# Mutating a minibinder against an MmcB-related protein

The target surface considered here combines the end of a helix, neighbouring strands and adjoining loops, with hydrophobic side chains lying among charged ones. It belongs to a protein from Alphaproteobacteria related to the DNA repair protein MmcB.

Target sequence, possibly a single domain: MSLVSDITALAPGQLLARGVARHLAALGMVTVEELVPTRGLRVDVMALGPKGEIWVVECKSSRADYMTDSKWQGYLEWCDRFFWAVDADFPTDLLPECTGLIIADAYDAEVIRMAPEDKLPAARRKVMVQKFATHAARRLQALRDPAAFAGLG

Starting binder, 93 residues: GLTEEEYEEKAKKLLELKKKYKENPDKKLLLEILKVSGEIHIFFGPNLPEEQIRKSLKLWVEFYAKRYGGKPEEIKDEDLEEVFKEVKKVANQ

This is the structural model for those sequences.
């Protein structure tokens, strides 16, 4: 655990994503942020599990942030399980009960309601795993060779 | 391992324990948090190496205590070993 934080530049939703990513990694999954599964749809956190499970987590930092999101149902077509991630003070009764729920902050998270599973068709899973891999590889290259790859990360 | 229903029950308990620890950080609550956290974490990774589980428990002592004003030095190695044994029971179910 780092005592010096690089989180001072993160927006509220990115802080939630940080805690979510830390928790899901401890559960044995790997994550990427800001992946685009299809045009017009950007995922806050996408997680890939050891058996090929695909989870999508959308982070909402306030009531207003949630109430203005008119596109979230589209995420359901791109994952096996869909979760909202919110902080402990969020009014969770606003969130659809048919989805998962994660309580998070910048350092930790807990899955308190497991999303119902709606398995992706095999062809779509293959596409999503490829998109995950490409996204992660681009970020890795940007970290290793910023002179050549900085604009891709 | 845990069923989804057992997982959800433990996750809700963990949130309650964290809230109580924030209000009154004591050793018994921290040990319970570590146990429940460990049991939850094996739900998705039942084949984690024992060394990694032990390392995680040590890191979580520092994490939770520092975050909520507790005293990580109150947790001794034998306390962590007892927690580890409880977590392994769930891993082996």
């Amino acid at each position: 655990m780092s005592l010096v934080s690089d989180i001072t530049a993160l927006a509220p939703g990115q802080l939630l994503a940080r805690g979510v990513a830390r928790h899901l990694a401890a559960l044995g999954m790997v994550t990427v942020e800001e992946l685009v599964p299809t045009r017009g749809l950007r995922v806050d956190v996408m997680a890939l599990g050891p058996k090929g499970e695909i989870w999508v987590v959308e982070c909402k930092s306030s009531r207003a942030d949630y109430m203005t999101d008119s596109k979230w149902q589209g995420y359901l077509e791109w994952c096996d399980r869909f979760f909202w991630a919110v902080d402990a003070d969020f009014p969770t009764d606003l969130l659809p009960e048919c989805t998962g729920l994660i309580i998070a902050d910048a350092y930790d998270a807990e899955v308190i309601r497991m999303a119902p599973e709606d398995k992706l068709p095999a062809a779509r899973r293959k596409v999503m795993v490829q998109k995950f891999a490409t996204h992660a590889a681009r970020r890795l290259q940007a970290l290793r060779d910023p002179a050549a790859f900085a604009g891709l990360g | 391992g845990l069923t989804e229903e057992e997982y959800e029950e433990k996750a809700k308990k963990l949130l309650e324990l964290k809230k109580k620890y924030k209000e009154n950080p004591d050793k018994k609550l921290l040990l319970e948090i570590l146990k429940v956290s460990g049991e939850i974490h094996i739900f998705f990774g039942p084949n984690l190496p024992e060394e990694q589980i032990r390392k995680s428990l040590k890191l979580w002592v520092e994490f939770y205590a520092k975050r909520y004003g507790g005293k990580p030095e109150e947790i001794k190695d034998e306390d962590l070993e007892e927690v580890f044994k409880e977590v392994k029971k769930v891993a082996n179910q």

All structures and binding outcomes here are computed, and none is measured. Each round mutates the parent, meaning the best design so far.

## Round 1

The starting binder has no reliable modelled pose, so its Leu14 (helix 1), Gly45 (a loop) and Phe63 (helix 3) have no assignable contacts. Would p.Leu14Ile/p.Gly45Gln/p.Phe63Asn be expected to raise or lower binding?

Prediction: Raise it, most likely, and this variant becomes the parent. Ile14 rests against target Glu110. Gln45 hydrogen-bonds to the backbone of target Ala26 and lies against target Leu27 and Gly28, while Asn63 finds no lasting partner. Glutamine may supply an anchor that glycine cannot, but this round cannot apportion the credit.

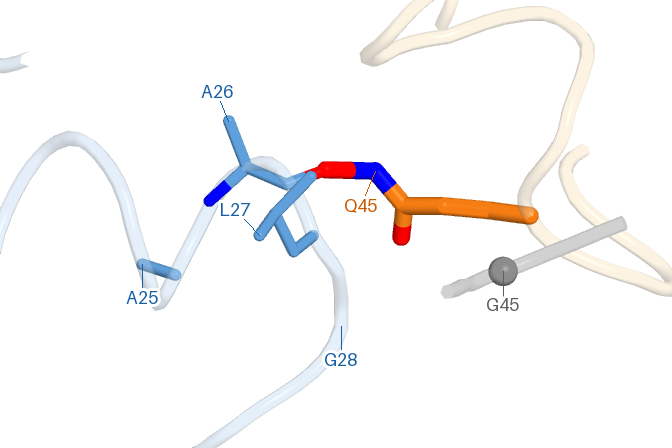
The p.Gly45Gln site, with the old residue gray, the new one orange, and target Ala25, Ala26, Leu27 and Gly28 blue. Here and below, any dashes link polar atoms that lie close in one sampled model; some don't hold up in repeat predictions, and the text doesn't count them.

## Round 2

Binder Ala11 and Ile14 touch target Ile112 and Glu110, respectively, while binder Gln45 bonds to target Ala26. Is predicted binding lost with p.Ala11Lys/p.Ile14Leu/p.Gln45Asn?

Prediction: Yes, it declines sharply, and the parent stays. No reliable pose remains. Lysine may crowd the target strand, or the shorter asparagine may miss the backbone, but neither effect is isolated.

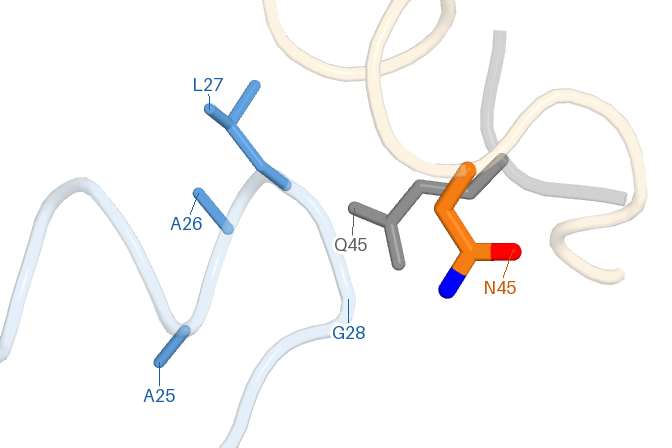
The p.Gln45Asn site, overlaid on the parent's pose, with target Ala25, Ala26, Leu27 and Gly28.

## Round 3

Binder Glu8, in helix 1, contacts target Ile112 and Arg113 and hydrogen-bonds to the backbone of target Met114. In helix 3, Asn63 has no steady partner, while Arg67 forms a salt bridge with target Asp105 and leans on target Tyr107. Does p.Glu8Asp/p.Asn63Val/p.Arg67Gly help, hurt or make no difference?

Prediction: It hurts modelled binding badly and is dropped. The pose becomes uncertain. Aspartate shortens the reach and glycine removes a side chain while loosening a helix, so several causes are plausible.

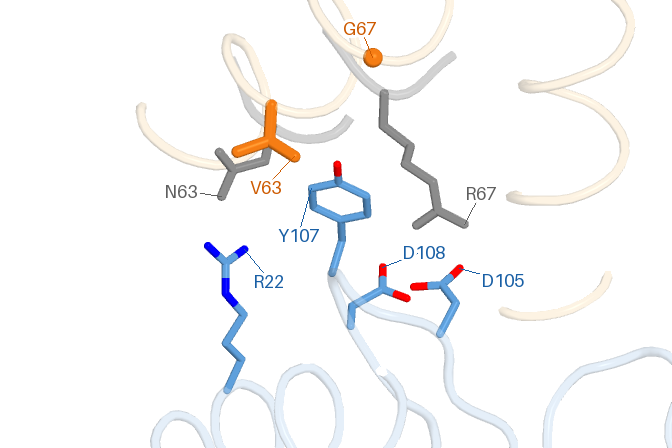
The p.Asn63Val/p.Arg67Gly sites, overlaid on the parent's pose, with target Arg22, Asp105, Tyr107 and Asp108.

## Round 4

Binder Asn63 makes no persistent target contact. After p.Asn63Phe, does computed binding go down?

Prediction: Yes, it goes down, and Asn63 stays. This reversion alone leaves no dependable pose, suggesting that asparagine contributes to the gain in round 1. The contacts do not explain why, although a bulky ring may obstruct docking.

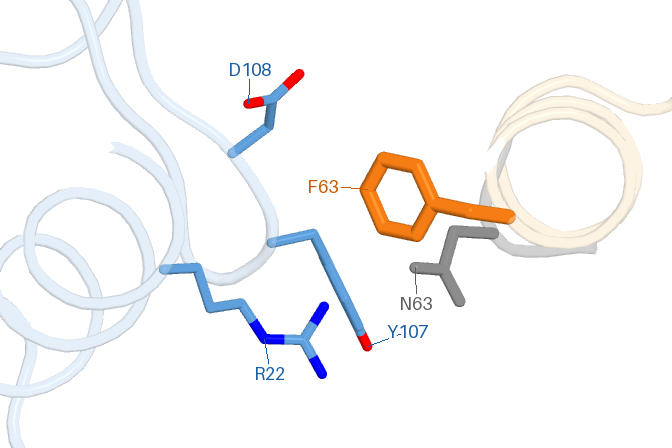
The p.Asn63Phe site with target Arg22, Tyr107 and Asp108.

## Round 5

In binder helix 1, Tyr7 lies against target Val111 and Met114, and Ala11 against target Ile112. Binder Asn63 remains unengaged. How does p.Tyr7Met/p.Ala11His/p.Asn63Ser look for binding?

Prediction: Poor; expected binding deteriorates greatly, and the parent is kept. The variant cannot be placed reliably. Histidine may be too large for alanine's space, but the accompanying mutations obscure the cause.

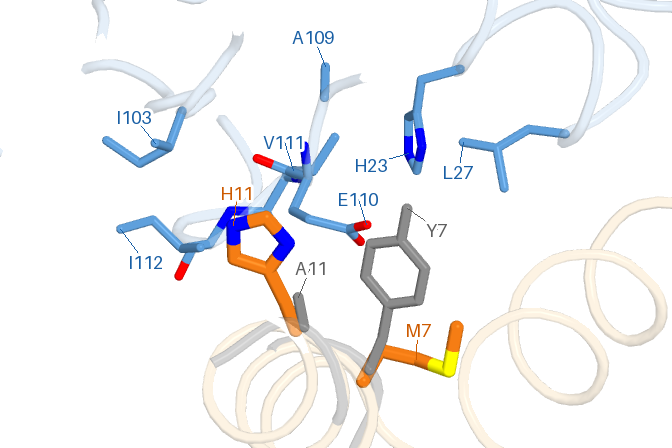
The p.Tyr7Met/p.Ala11His sites, overlaid on the parent's pose, with target His23, Leu27, Val111 and Ile112 among the residues drawn.

## Round 6

Binder Leu15, in helix 1, nestles against target Ile103, Glu110 and Ile112. Ile40, in helix 2, grazes target Leu27, and binder Arg67 engages target Asp105 and Tyr107. Would swapping the parent for p.Leu15Asp/p.Ile40Val/p.Arg67Met improve predicted binding?

Prediction: No, it is a large setback and is discarded. No clear pose emerges. Aspartate probably suits neither the target's isoleucines nor its glutamate, and methionine cannot form a salt bridge, though the blame cannot be divided.

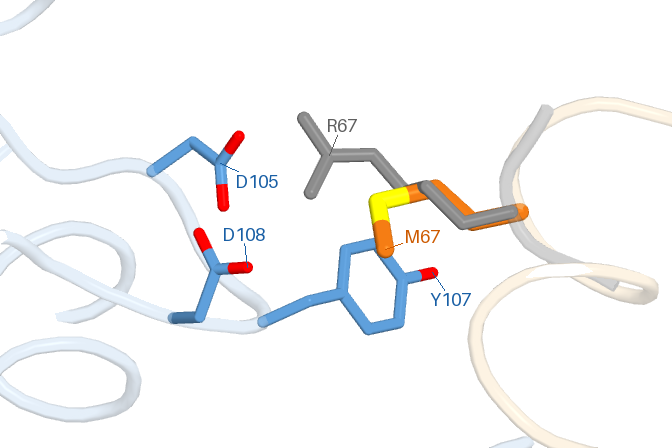
The p.Arg67Met site, overlaid on the parent's pose, with target Asp105, Tyr107 and Asp108.

## Round 7

Binder Arg67 pairs with target Asp105 and rests on target Tyr107. Would p.Arg67Lys be expected to raise or lower binding?

Prediction: Lower it, most likely, so arginine stays. The pose is no longer dependable even though the charge is preserved. Arginine's flat guanidinium group may fit against the tyrosine better than lysine's amine does.

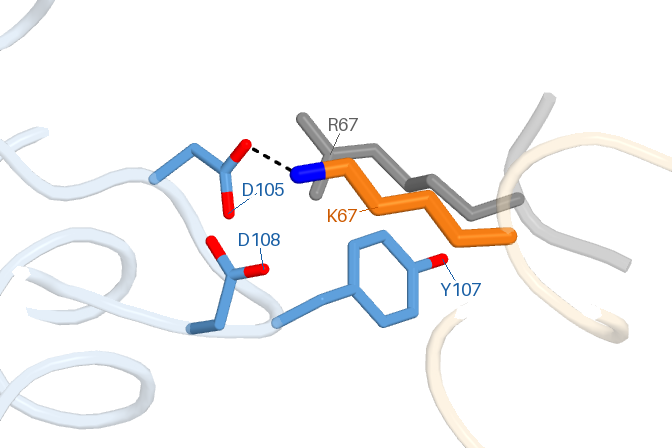
The p.Arg67Lys site with target Asp105, Tyr107 and Asp108.

## Round 8

Binder His41, in helix 2, sits against target Ala26. Is modelled binding lost with p.His41Val?

Prediction: No, it is roughly preserved, but the parent remains. Valine only brushes target Ala26 and Leu27, and binder Gln45 loses its backbone hydrogen bond to target Ala26. That bond therefore seems dispensable in this setting.

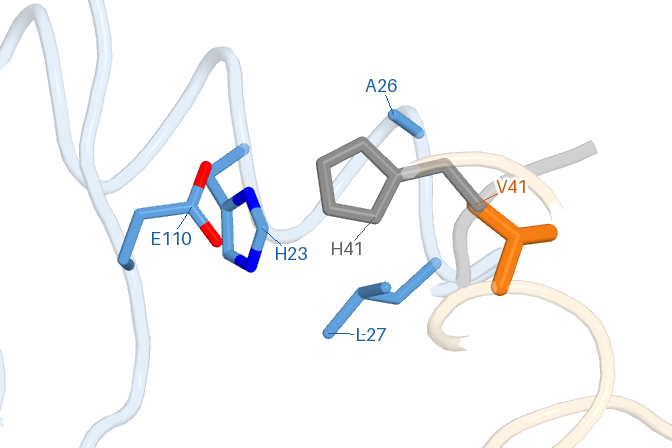
The p.His41Val site with target His23, Ala26, Leu27 and Glu110.

## Round 9

Binder Ala11 touches target Ile112. Is p.Ala11His alone helpful, harmful or neutral?

Prediction: Very harmful to computed binding, so alanine stays. No trustworthy pose survives. Helix 1 probably approaches the target strand too closely to admit a large side chain, which would also fit rounds 2 and 5.

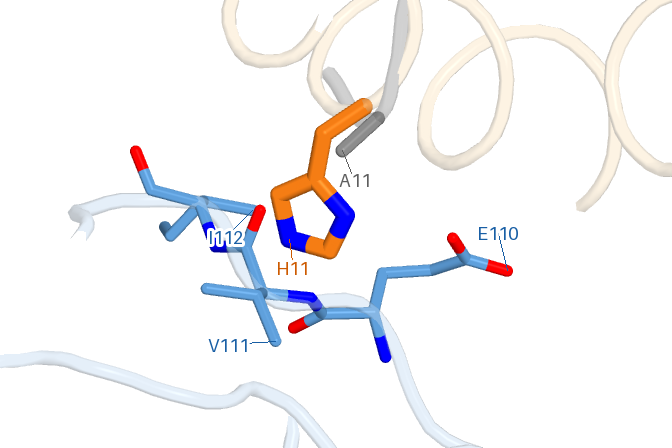
The p.Ala11His site, overlaid on the parent's pose, with target Glu110, Val111 and Ile112.

## Round 10

Binder His41 still rests against target Ala26. How does p.His41Gln look for binding?

Prediction: Promising; expected binding improves, and Gln41 is carried forward. It hydrogen-bonds to the backbone of target Ala26. Carbonyls at a helix end often lack partners, and a flexible amide may reach one that histidine misses and valine cannot bond to.

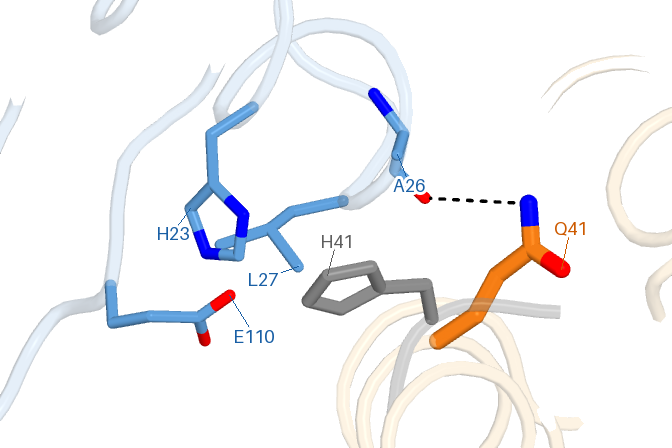
The p.His41Gln site with target His23, Ala26, Leu27 and Glu110.

## Round 11

In the new parent, binder Asn63 lightly brushes target Arg22. Does predicted binding go down after p.Asn63Phe in this background?

Prediction: Yes, steeply, and Asn63 is retained. As in round 4, the pose becomes unreliable. So faint a contact hardly explains the loss, and poor accommodation of the ring seems likelier.

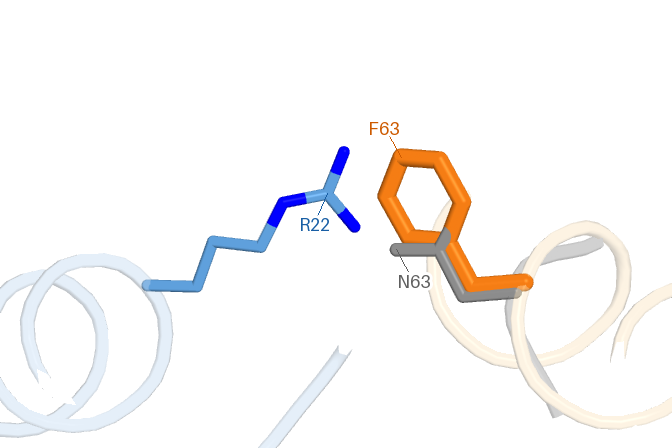
The p.Asn63Phe site, overlaid on the parent's pose, with target Arg22.

## Round 12

Binder Tyr7 contacts target Val111 and Met114. Would replacing the parent with the p.Tyr7Leu variant improve modelled binding?

Prediction: Yes, it is a large improvement and becomes the parent. Leu7 has no sustained target contact, so new contacts do not account for the gain. Removing the ring may let helix 1 settle better, with leucine also favoring helical structure.

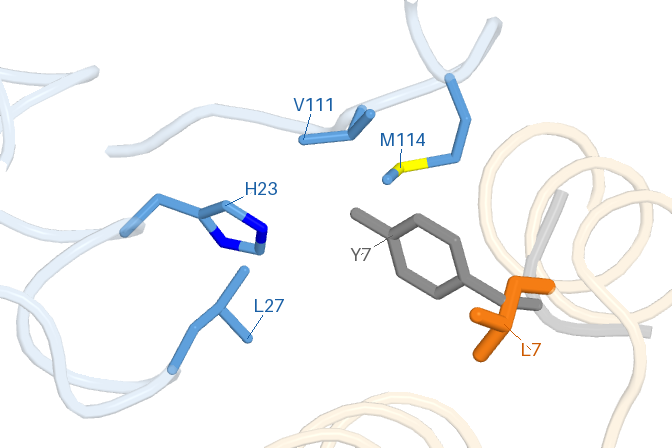
The p.Tyr7Leu site with target His23, Leu27, Val111 and Met114.

## Round 13

Binder Glu8 lies along target Ile112 and Arg113 and bonds to the backbone of target Met114. Should p.Glu8Arg raise or lower computed binding?

Prediction: Lower it, most likely by a wide margin, so Glu8 stays. The binder shifts, and Arg8 meets target Thr92. Binder Glu4 loses its salt bridge to target Arg81 and its contact with target Met114, while binder Lys12 leaves target Ile112. Arginine cannot replace glutamate as a hydrogen-bond acceptor, which may unseat the helix.

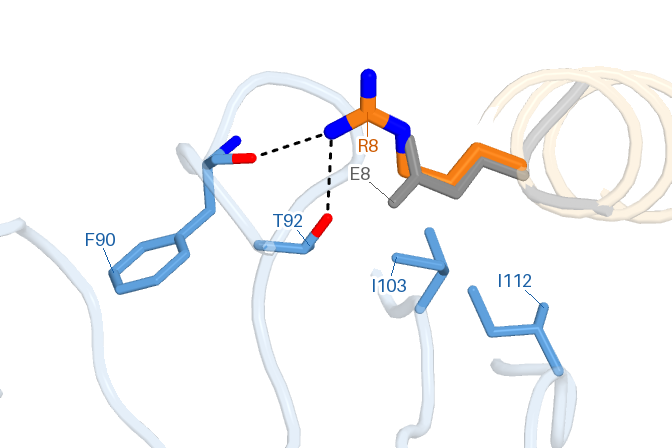
The p.Glu8Arg site, with the parent overlaid on the variant's pose, and target Phe90, Thr92, Ile103 and Ile112.

## Round 14

Binder Leu34, in helix 2, has no regular contact with the target. Is predicted binding lost with p.Leu34Ala?

Prediction: No, it is gained, and Ala34 is kept. Alanine has no steady partner either, but binder Lys22 takes over the salt bridge to target Asp105 from binder Arg67, which now lies near the similarly charged target Arg22. The benefit is probably indirect, perhaps through repacking of the binder's helices.

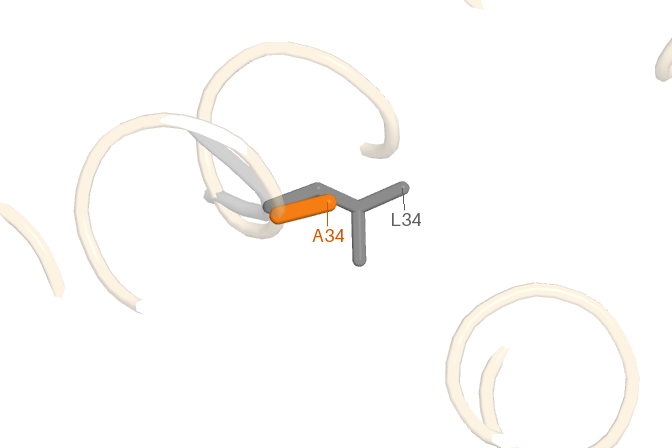
The p.Leu34Ala site, with no target residue close enough to draw.

## Round 15

Binder Lys12, in helix 1, lies against target Ile112. Does p.Lys12Glu help, hurt or leave binding level?

Prediction: It hurts expected binding severely, and Lys12 stays. Glu12 keeps no stable target contact. Lysine's longer hydrocarbon stem probably covers the isoleucine better, and a negative charge may be unwelcome near the target's acidic residues.

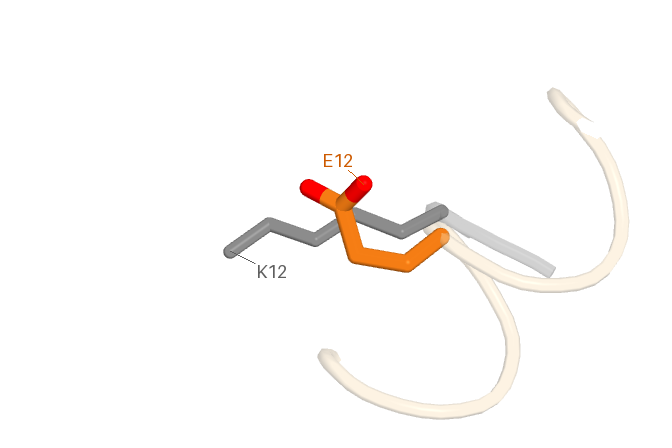
The p.Lys12Glu site, with the parent overlaid on the variant's pose and no target residue close enough to draw.

## What this target wants

The best design is that of round 14, p.Tyr7Leu/p.Leu14Ile/p.Leu34Ala/p.His41Gln/p.Gly45Gln/p.Phe63Asn. It has a confidently modelled interface and is predicted to bind far better than the start.

Final sequence: GLTEEELEEKAKKILELKKKYKENPDKKLLLEIAKVSGEIQIFFQPNLPEEQIRKSLKLWVENYAKRYGGKPEEIKDEDLEEVFKEVKKVANQ

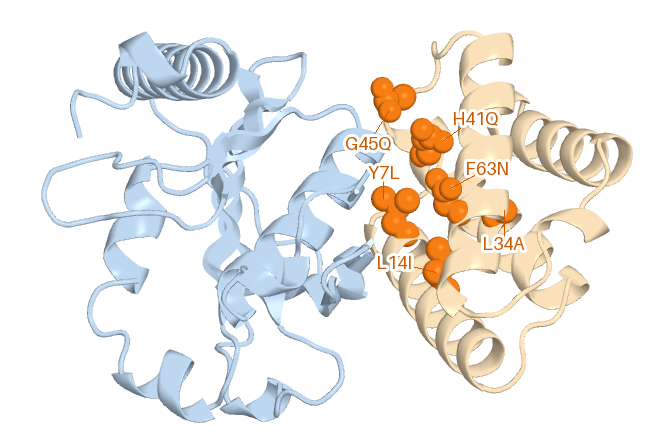
The final complex, with the target pale blue, the binder pale orange and side chains that differ from the start as orange spheres.

The predictions favor an interface carried mainly by binder helix 1. Around target Ile112, they favor a hydrogen-bond acceptor at binder position 8, a small alanine at 11 and a long lysine at 12. Hydrophobic binder Ile14 and Leu15 cover target Glu110, with Leu15 also reaching target Ile103. Complementary charges flank this patch, though no round tests them directly: binder Glu4 pairs with target Arg81, binder Lys18 with target Asp108 and Glu110, and binder Lys22 with target Asp105.

Near the target's helix end, binder Phe44 covers target Leu27 and binder Gln45 bonds to the backbone of target Ala26. Glutamine is also favored at binder position 41, although its hydrogen bond is not among the final contacts. Binder Arg67 is preferred over lysine beside target Tyr107. Binder Leu7, Ala34 and Asn63 are favored over their bulkier predecessors despite lacking steady contacts.

In the binder, the predictions argue against bulk at 11, phenylalanine at 63, charge reversal at 8 or 12 and, less certainly, an acidic side chain at 15.